# Mutations in a nanobody against a bacterial toxin–antitoxin protein

The target was the cytotoxic translational repressor of a bacterial toxin–antitoxin stability system.

Target sequence: MVFYDEDIKNDIKKGVLPQQIARLFVHAFQALDQTGDLNLFDIKKLKTSSSDEFYRLRKGKYRAIFTMSGRDFYVHAITKRGEVYRKWP

Starting nanobody (VHH) sequence: QVQLVESGGGLVQPGGSLRLSCAASGFLSDDALLIWVRQAPGKGPEWIAYIVDGRKKYRDDSTKGRFTISRDNAKNTLYLQMTSLKPEDTALYYCARRELEGDGEEYRGPGTQVTVSS

Here is the predicted structure of the unmutated complex.
Amino acid sequence: MVFYDEDIKNDIKKGVLPQQIARLFVHAFQALDQTGDLNLFDIKKLKTSSSDEFYRLRKGKYRAIFTMSGRDFYVHAITKRGEVYRKWP
Amino acid sequence: QVQLVESGGGLVQPGGSLRLSCAASGFLSDDALLIWVRQAPGKGPEWIAYIVDGRKKYRDDSTKGRFTISRDNAKNTLYLQMTSLKPEDTALYYCARRELEGDGEEYRGPGTQVTVSS
Repeated sequence: MVFYDEDIKNDIKKGVLPQQIARLFVHAFQALDQTGDLNLFDIKKLKTSSSDEFYRLRKGKYRAIFTMSGRDFYVHAITKRGEVYRKWP
Repeated sequence: QVQLVESGGGLVQPGGSLRLSCAASGFLSDDALLIWVRQAPGKGPEWIAYIVDGRKKYRDDSTKGRFTISRDNAKNTLYLQMTSLKPEDTALYYCARRELEGDGEEYRGPGTQVTVSS
């Protein structure tokens, strides 16, 4: 199954994440959920010295940050690449 | 070359507070996952909180209620403000930076010890 962080859902509602971009990632994660084949998309596992296993899936100027547990996908964020330095809120 | 150094650990009583700092040097961009991880004695390392794209995420509601992750970009410093500390929070705390581009490299510090005891 695929679970999306509430911030992603809120970003879609607010128009911060365009719906057409969100649909590209939804379709990608549906395909991953159905096939289990990470090679279908531009995915890289982030190197880590801890027990976490974060992955990055790219589509154009956007990327998704996600984790996996068993058969489940947990999508943490969908962000635009090349972000300028942001101040903390 | 990116280097991370943690500070602010120590011995505190239950209910106490600490602010951990992670000073970063070298070339830094916004294209990274900035994360705090802890490792308790005899346990595997566990992530606590991270920042990506200015968004803060916490492992669970207990962590969110007591710990606050933040970043000062002018000082290239990541913080973990901890309050209401419990003996279960005793661990080595370290920060890491995981690049979102290229090979997904991790840069981490050596850690700072937090001990919560009477």

Residues are numbered sequentially along each chain, not by an antibody scheme. All structures and effects on binding were computed rather than measured, and may be mistaken.

The site spanned several target strands and adjoining loops. At the start, the binder's CDR3 lay along target Leu46 to Ser50 and reached a basic cluster of target Arg58, Arg63 and Arg81. CDR1 and CDR2 covered target Phe54, and CDR2 also paired with target Asp5, Asp7 and Asp11.

## Variant 1: Lys56Ala and Asp103Asn

Lys56Ala with Asp103Asn was predicted to improve binding, and the variant became the current lead. Binder position 56 had no stable contact before or after, and position 103 still only grazed target Lys44 and Lys47. Elsewhere, CDR1 gained backbone hydrogen bonds with target Arg86 and Trp88 but lost packing on target Glu83 and Val84. The mutated residues' own contacts did not explain the gain.

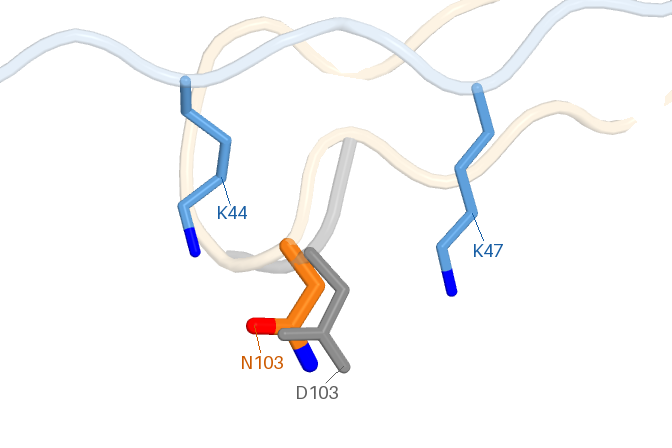
Asp103Asn near target Lys44 and Lys47, with the old side chain in gray, the new one in orange and target residues in blue. The close-ups each come from a single predicted structure, whose polar contacts are dashed; the text goes by what most predictions agree on, which may be fewer bonds.

## Variant 2: Gly54Asp

Gly54Asp was expected to reduce affinity and was not kept. Neither residue made a lasting target contact, so the cause was unclear. Glycine permits backbone angles that other residues disfavor, and CDR2 may have needed that freedom.

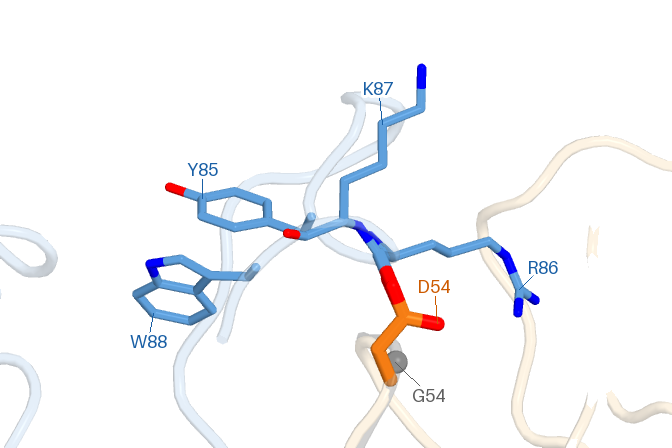
Gly54Asp with target Tyr85, Arg86, Lys87 and Trp88.

## Variant 3: Leu33Ile and Glu101Asp

The variant carrying Leu33Ile and Glu101Asp was expected to be a weaker binder, leaving the lead unchanged. Binder Ile33 retained packing on target Phe54 and added target Ile65. At binder position 101, salt bridges to target Arg58 and Arg81 gave way to bridges to Arg63 and Arg81. The shorter acid may have fitted this cluster less well, although the branching of isoleucine could also have been responsible.

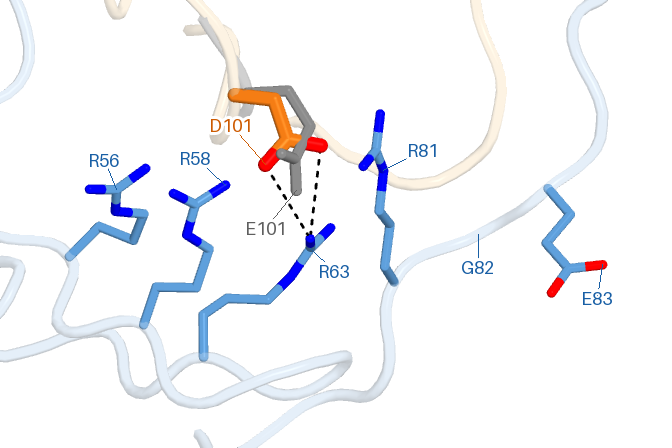
Glu101Asp with target Arg58, Arg63, Arg81 and Glu83.

## Variant 4: Leu28Phe and Arg55Ile

Together, Leu28Phe and Arg55Ile were predicted to impair binding severely and were discarded. In the current lead, binder Leu28 rested against target Trp88 and shared a backbone hydrogen bond with target Arg86, while binder Arg55 touched target Asp7 and paired with target Asp11. The variant could not be placed reliably, so its contacts were unknown and neither mutation could be singled out.

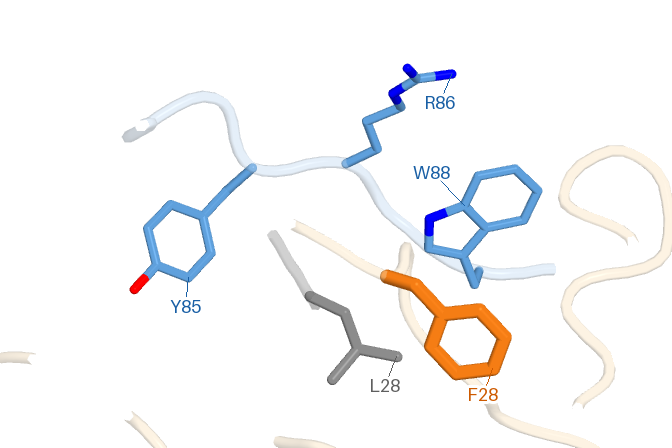
Leu28Phe, with the variant laid onto the earlier design's pose, beside target Tyr85, Arg86 and Trp88.

## Variant 5: Arg98Tyr and Asn103Glu

Arg98Tyr plus Asn103Glu was expected to reduce affinity sharply, and the lead stood. Binder Arg98 had packed against target Leu46 and Thr48, hydrogen-bonding to the latter, while binder Asn103 had only brushed target Lys44 and Lys47. No dependable binding arrangement emerged for the variant. A rigid ring may have fitted poorly at position 98, but its effect was not separated from that of the added acid.

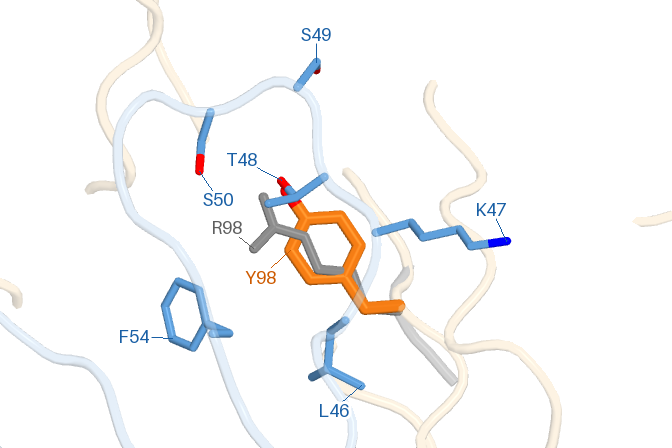
Arg98Tyr with target Leu46, Thr48, Ser50 and Phe54.

## Variant 6: Leu33Met and Arg98Val

Combining Leu33Met with Arg98Val was expected to enhance affinity, and both were carried forward. Binder Met33 lay on target Phe54, as leucine had. Binder Val98 preserved packing on target Leu46 and Thr48 without arginine's hydrogen bond. Binder Pro45 gained a backbone hydrogen bond with target Ser51, and binder Trp47 and Val52 met target His76 and Ile65, respectively, while CDR1 lost contacts with target Arg86 to Trp88. A compact, uncharged valine and a flexible methionine may have let the nonpolar surfaces settle together, though their separate contributions were unknown.

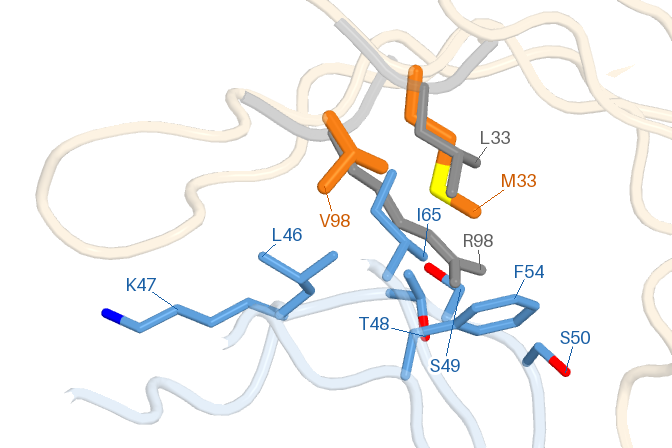
Arg98Val and Leu33Met with target Leu46, Thr48, Phe54 and Ile65.

## Variant 7: Leu100His and Glu105Thr

With Leu100His and Glu105Thr, the nanobody was expected to be a much weaker binder, and neither was retained. Binder Leu100 had contacted target Leu46, Arg63 and Ile65, whereas histidine kept only Leu46. Binder Thr105 lost glutamate's salt bridge to target Lys47, and binder Asp31 lost its bridge to target Arg63. Reduced nonpolar coverage and lost charge pairing both plausibly contributed.

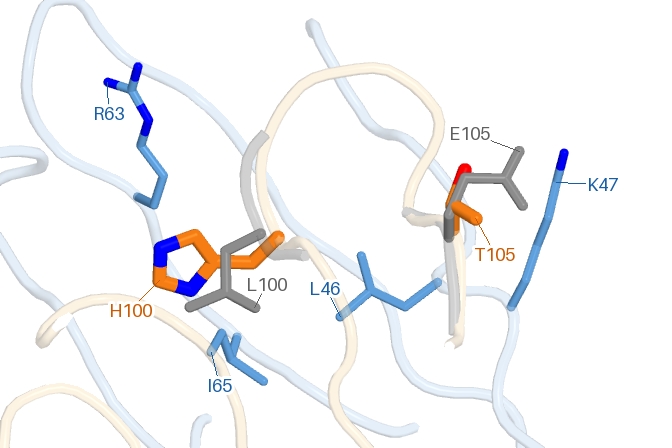
Leu100His and Glu105Thr with target Leu46, Lys47, Arg63 and Ile65.

## Variant 8: Leu100Tyr and Glu101Gln

Leu100Tyr and Glu101Gln were jointly predicted to impair binding and were set aside. Binder Tyr100 kept leucine's packing partners and added a hydrogen bond to target Thr79. Binder Gln101 hydrogen-bonded to target Arg63, but glutamate's salt bridges to target Arg58, Arg63 and Arg81 were gone, as was the bridge from binder Asp31 to target Arg63. Removing a negative charge beside these arginines probably cost more than the new hydrogen bonds returned.

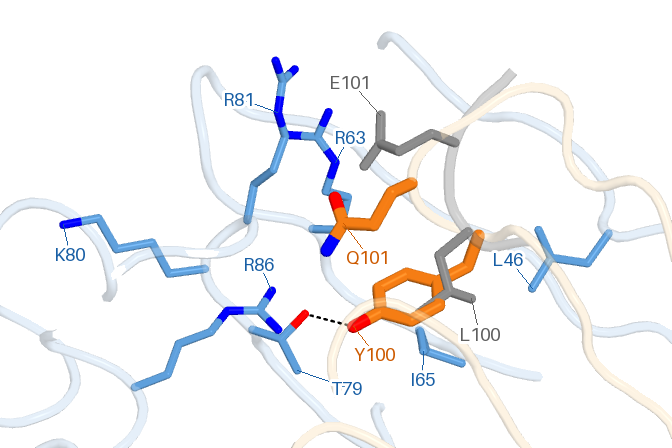
Leu100Tyr and Glu101Gln with target Leu46, Arg63, Ile65, Thr79 and Arg81.

## Variant 9: Arg55Val

Arg55Val alone was predicted to improve binding and joined the current lead. Arginine had touched target Asp7 and formed a salt bridge with target Asp11; valine instead sat against target Thr79. The nanobody shifted, pairing binder Asp31 and Asp53 with target Arg81 and Arg63, respectively. Target Ile65 gained contact with binder Tyr50 and lost it with binder Leu100. Giving up a peripheral salt bridge apparently allowed better engagement of the basic cluster. The result also cast suspicion on Leu28Phe in variant 4, although isoleucine at position 55 need not behave like valine.

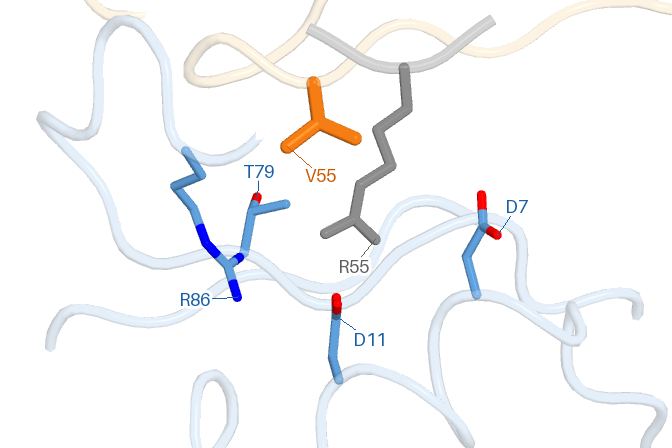
Arg55Val with target Asp7, Asp11, Thr79 and Arg86.

## Variant 10: Ser29Leu

Ser29Leu left predicted affinity essentially unchanged and was not adopted. Neither side chain engaged the target steadily, so the extra nonpolar surface presumably had nothing to cover.

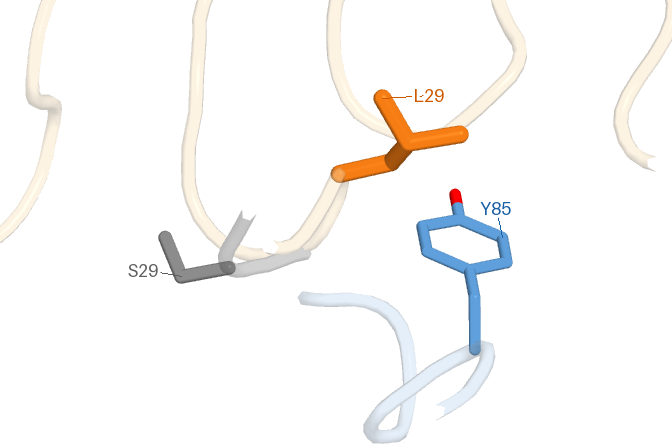
Ser29Leu near target Tyr85, with the old binder laid onto the new pose.

## Variant 11: Asp53Leu and Gly104Ala

Asp53Leu with Gly104Ala was expected to reduce affinity greatly, and the pair was dropped. Binder Asp53 had made a salt bridge to target Arg63 and a hydrogen bond to target Thr79; leucine merely packed against these and target Arg81. Binder Ala104 kept the backbone bond to target Lys47 and added contact with target Lys44 and Leu46. Target Arg63 also lost its bridge to binder Asp31 and its packing with binder Leu100. Leucine may have left this polar patch poorly satisfied, or alanine may have strained CDR3.

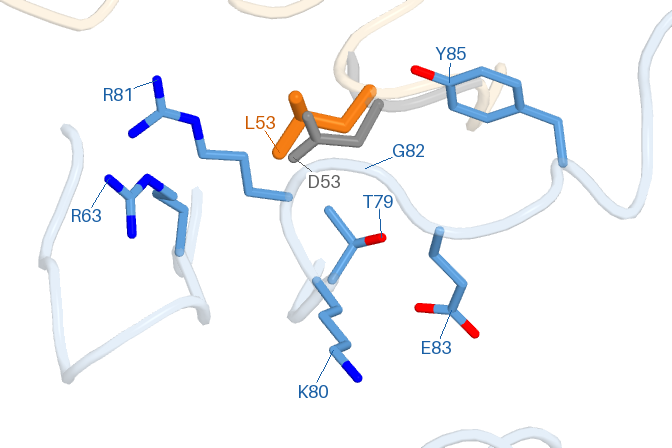
Asp53Leu with target Arg63, Thr79 and Arg81.

## Variant 12: Asn103Phe

The Asn103Phe variant was expected to be a weaker binder and did not replace the lead. Asparagine had skimmed target Lys44, Lys45 and Lys47, and phenylalanine made similarly marginal contact with Lys44 and Lys47. Binder Trp47 lost its hydrogen bond to target Asp52, but the local contacts offered no clear explanation.

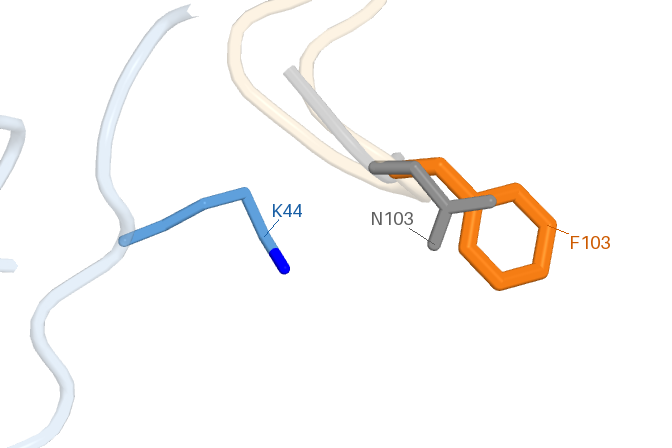
Asn103Phe beside target Lys44.

## Variant 13: Asp31Tyr and Glu101Trp

Introducing Asp31Tyr and Glu101Trp was predicted to impair binding drastically, so neither was kept. Binder Asp31 had formed salt bridges with target Arg63 and Arg81, and binder Glu101 with target Arg58 and Arg63. The variant's position on the target was too uncertain to assign contacts. Exchanging both acids for bulky aromatics likely undermined the charge match with the basic cluster.

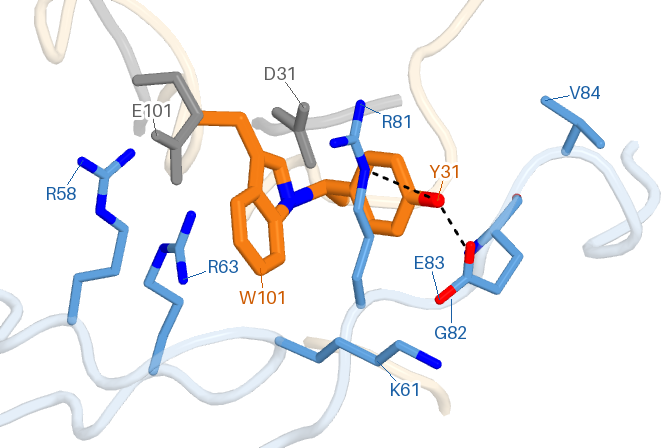
Glu101Trp and Asp31Tyr with target Arg58, Arg63 and Arg81.

## Variant 14: Arg59Gln and Gly104Phe

Arg59Gln and Gly104Phe gave what was expected to be a far weaker binder, and the lead remained. Binder Gln59 lost arginine's salt bridge to target Asp52. Binder Phe104 retained the backbone bond to target Lys47 and pressed against target Lys44, Leu46 and Arg56. The nanobody moved, separating binder Pro45 from target Ser50 and Ser51 and bringing binder Trp47 against target Thr48 to Ser50. Either the lost charge or the added bulk could have displaced it.

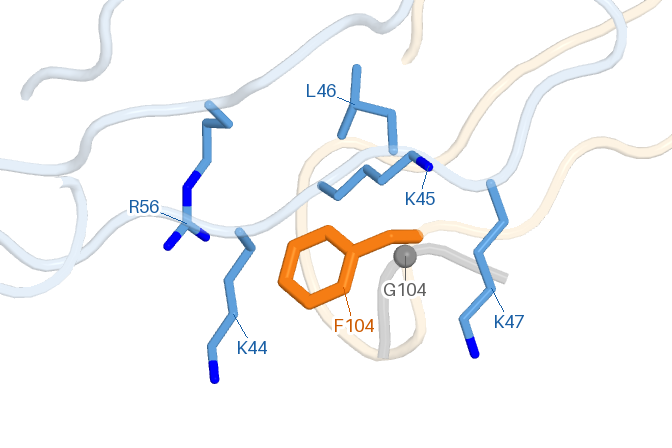
Gly104Phe with target Lys44, Leu46, Lys47 and Arg56.

## Variant 15: Tyr50Gly and Asp53Thr

The pair Tyr50Gly and Asp53Thr was expected to reduce affinity and was not carried forward. Binder Tyr50 had covered target Phe54, Ile65 and His76 and hydrogen-bonded to the histidine; glycine preserved none of this. Binder Thr53 still touched target Thr79 but lacked aspartate's hydrogen bond to it and salt bridge to target Arg63. Both the missing ring and the lost polar contacts may have mattered.

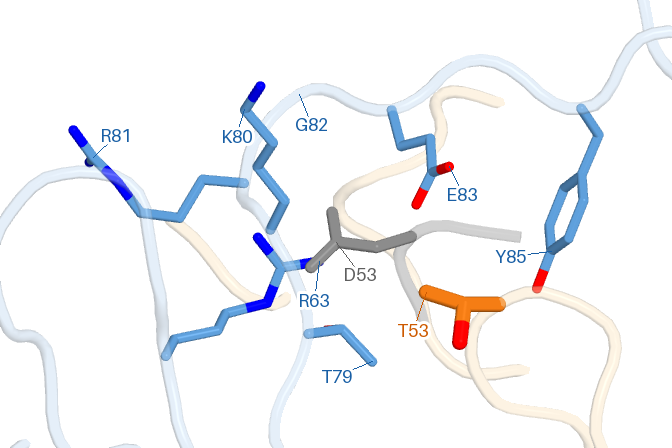
Asp53Thr with target Arg63, Thr79 and Arg81.

## Variant 16: Asp53Gln

Asp53Gln was predicted to leave binding about the same, and the lead kept aspartate. Glutamine gave up the salt bridge to target Arg63 but maintained the hydrogen bond to target Thr79 and added others to the backbone of target Lys80 and Glu83. This suggested that hydrogen bonding could substitute for charge at binder position 53.

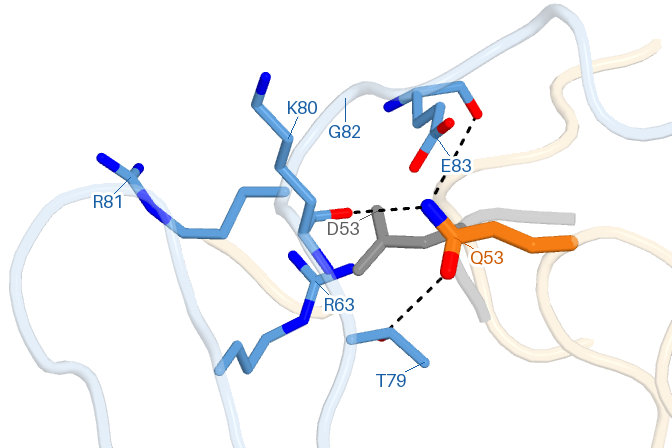
Asp53Gln with target Arg63, Thr79, Lys80 and Glu83.

## Variant 17: Glu105Asp

For Glu105Asp, no appreciable change in affinity was expected, and glutamate stayed. The shorter acid lost packing against target Lys47 but preserved the salt bridge, implying that charge mattered more than length here.

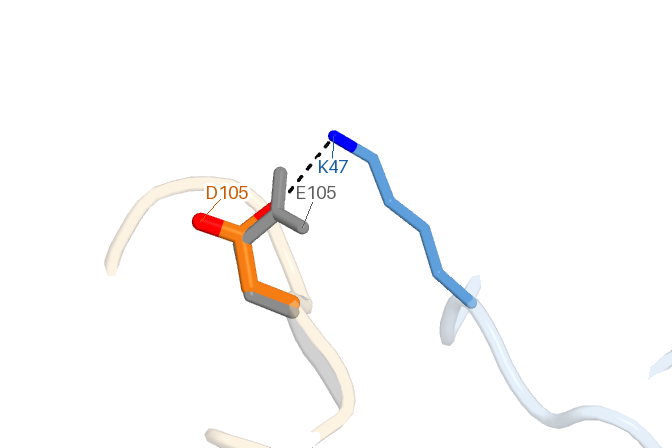
Glu105Asp beside target Lys47.

## Variant 18: Arg59Thr

Arg59Thr was predicted to impair binding and was not retained. Threonine lost the salt bridge to target Asp52 and found no stable partner. The nanobody shifted, and binder Pro45 lost its packing on target Ser50 and backbone pairing with target Ser51. A similar movement in variant 14 supported the inference that binder Arg59 helped hold the nanobody in register with this loop.

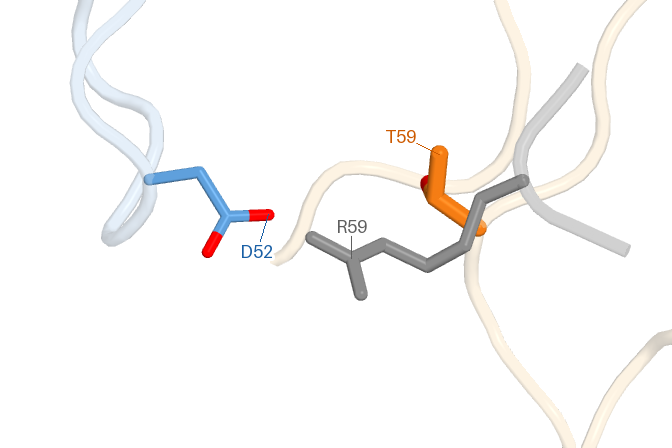
Arg59Thr beside target Asp52.

## The final design and what the target favors

The best design was variant 9, carrying Leu33Met, Arg55Val, Lys56Ala, Arg98Val and Asp103Asn. It was expected to be a much stronger binder than the starting nanobody, and its interface was modelled with confidence.

Final sequence: QVQLVESGGGLVQPGGSLRLSCAASGFLSDDAMLIWVRQAPGKGPEWIAYIVDGVAKYRDDSTKGRFTISRDNAKNTLYLQMTSLKPEDTALYYCARVELEGNGEEYRGPGTQVTVSS

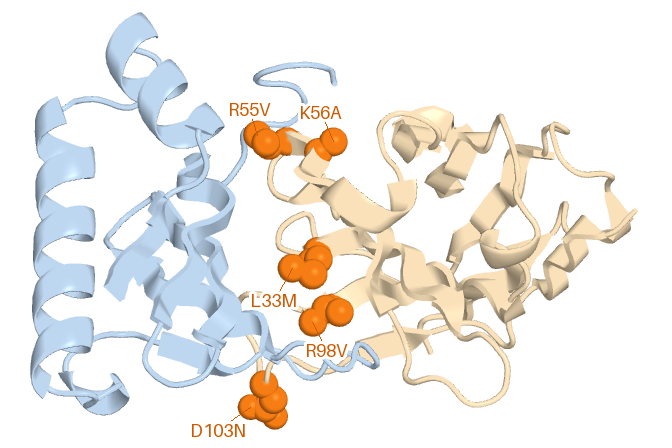
The whole final complex, with the target in pale blue, the binder in pale orange and side chains that differ from the start as orange spheres.

The predictions favored a nonpolar center, with binder Met33, Trp47, Tyr50 and Val52 covering the surface formed by target Phe54, Ile65 and His76, and binder Val98 and Leu100 against target Leu46. At binder position 55, a small valine against target Thr79 was preferred to arginine.

Around this center, they favored matched charges: acids at binder positions 31 and 101 for the target's arginine cluster, either acid at 105 for target Lys47, and arginine at 59 for target Asp52. Binder position 53 accepted aspartate or a hydrogen-bonding glutamine. Binder Lys57 paired with target Asp5 and Asp7, and binder Pro45 and Glu106 held the target's serine-rich loop, but these positions were never varied.

The predictions argued against aspartate at binder position 54, phenylalanine at 103 and loss of Arg59. On the less direct evidence of paired mutations, they also disfavored neutralizing binder Asp31, Glu101 or Glu105, shortening Glu101, replacing Leu100, removing the Tyr50 ring, placing leucine at 53 or enlarging Gly104. Extra packing did not rescue predicted affinity in variants that gave up salt bridges to the target's arginine cluster or Asp52.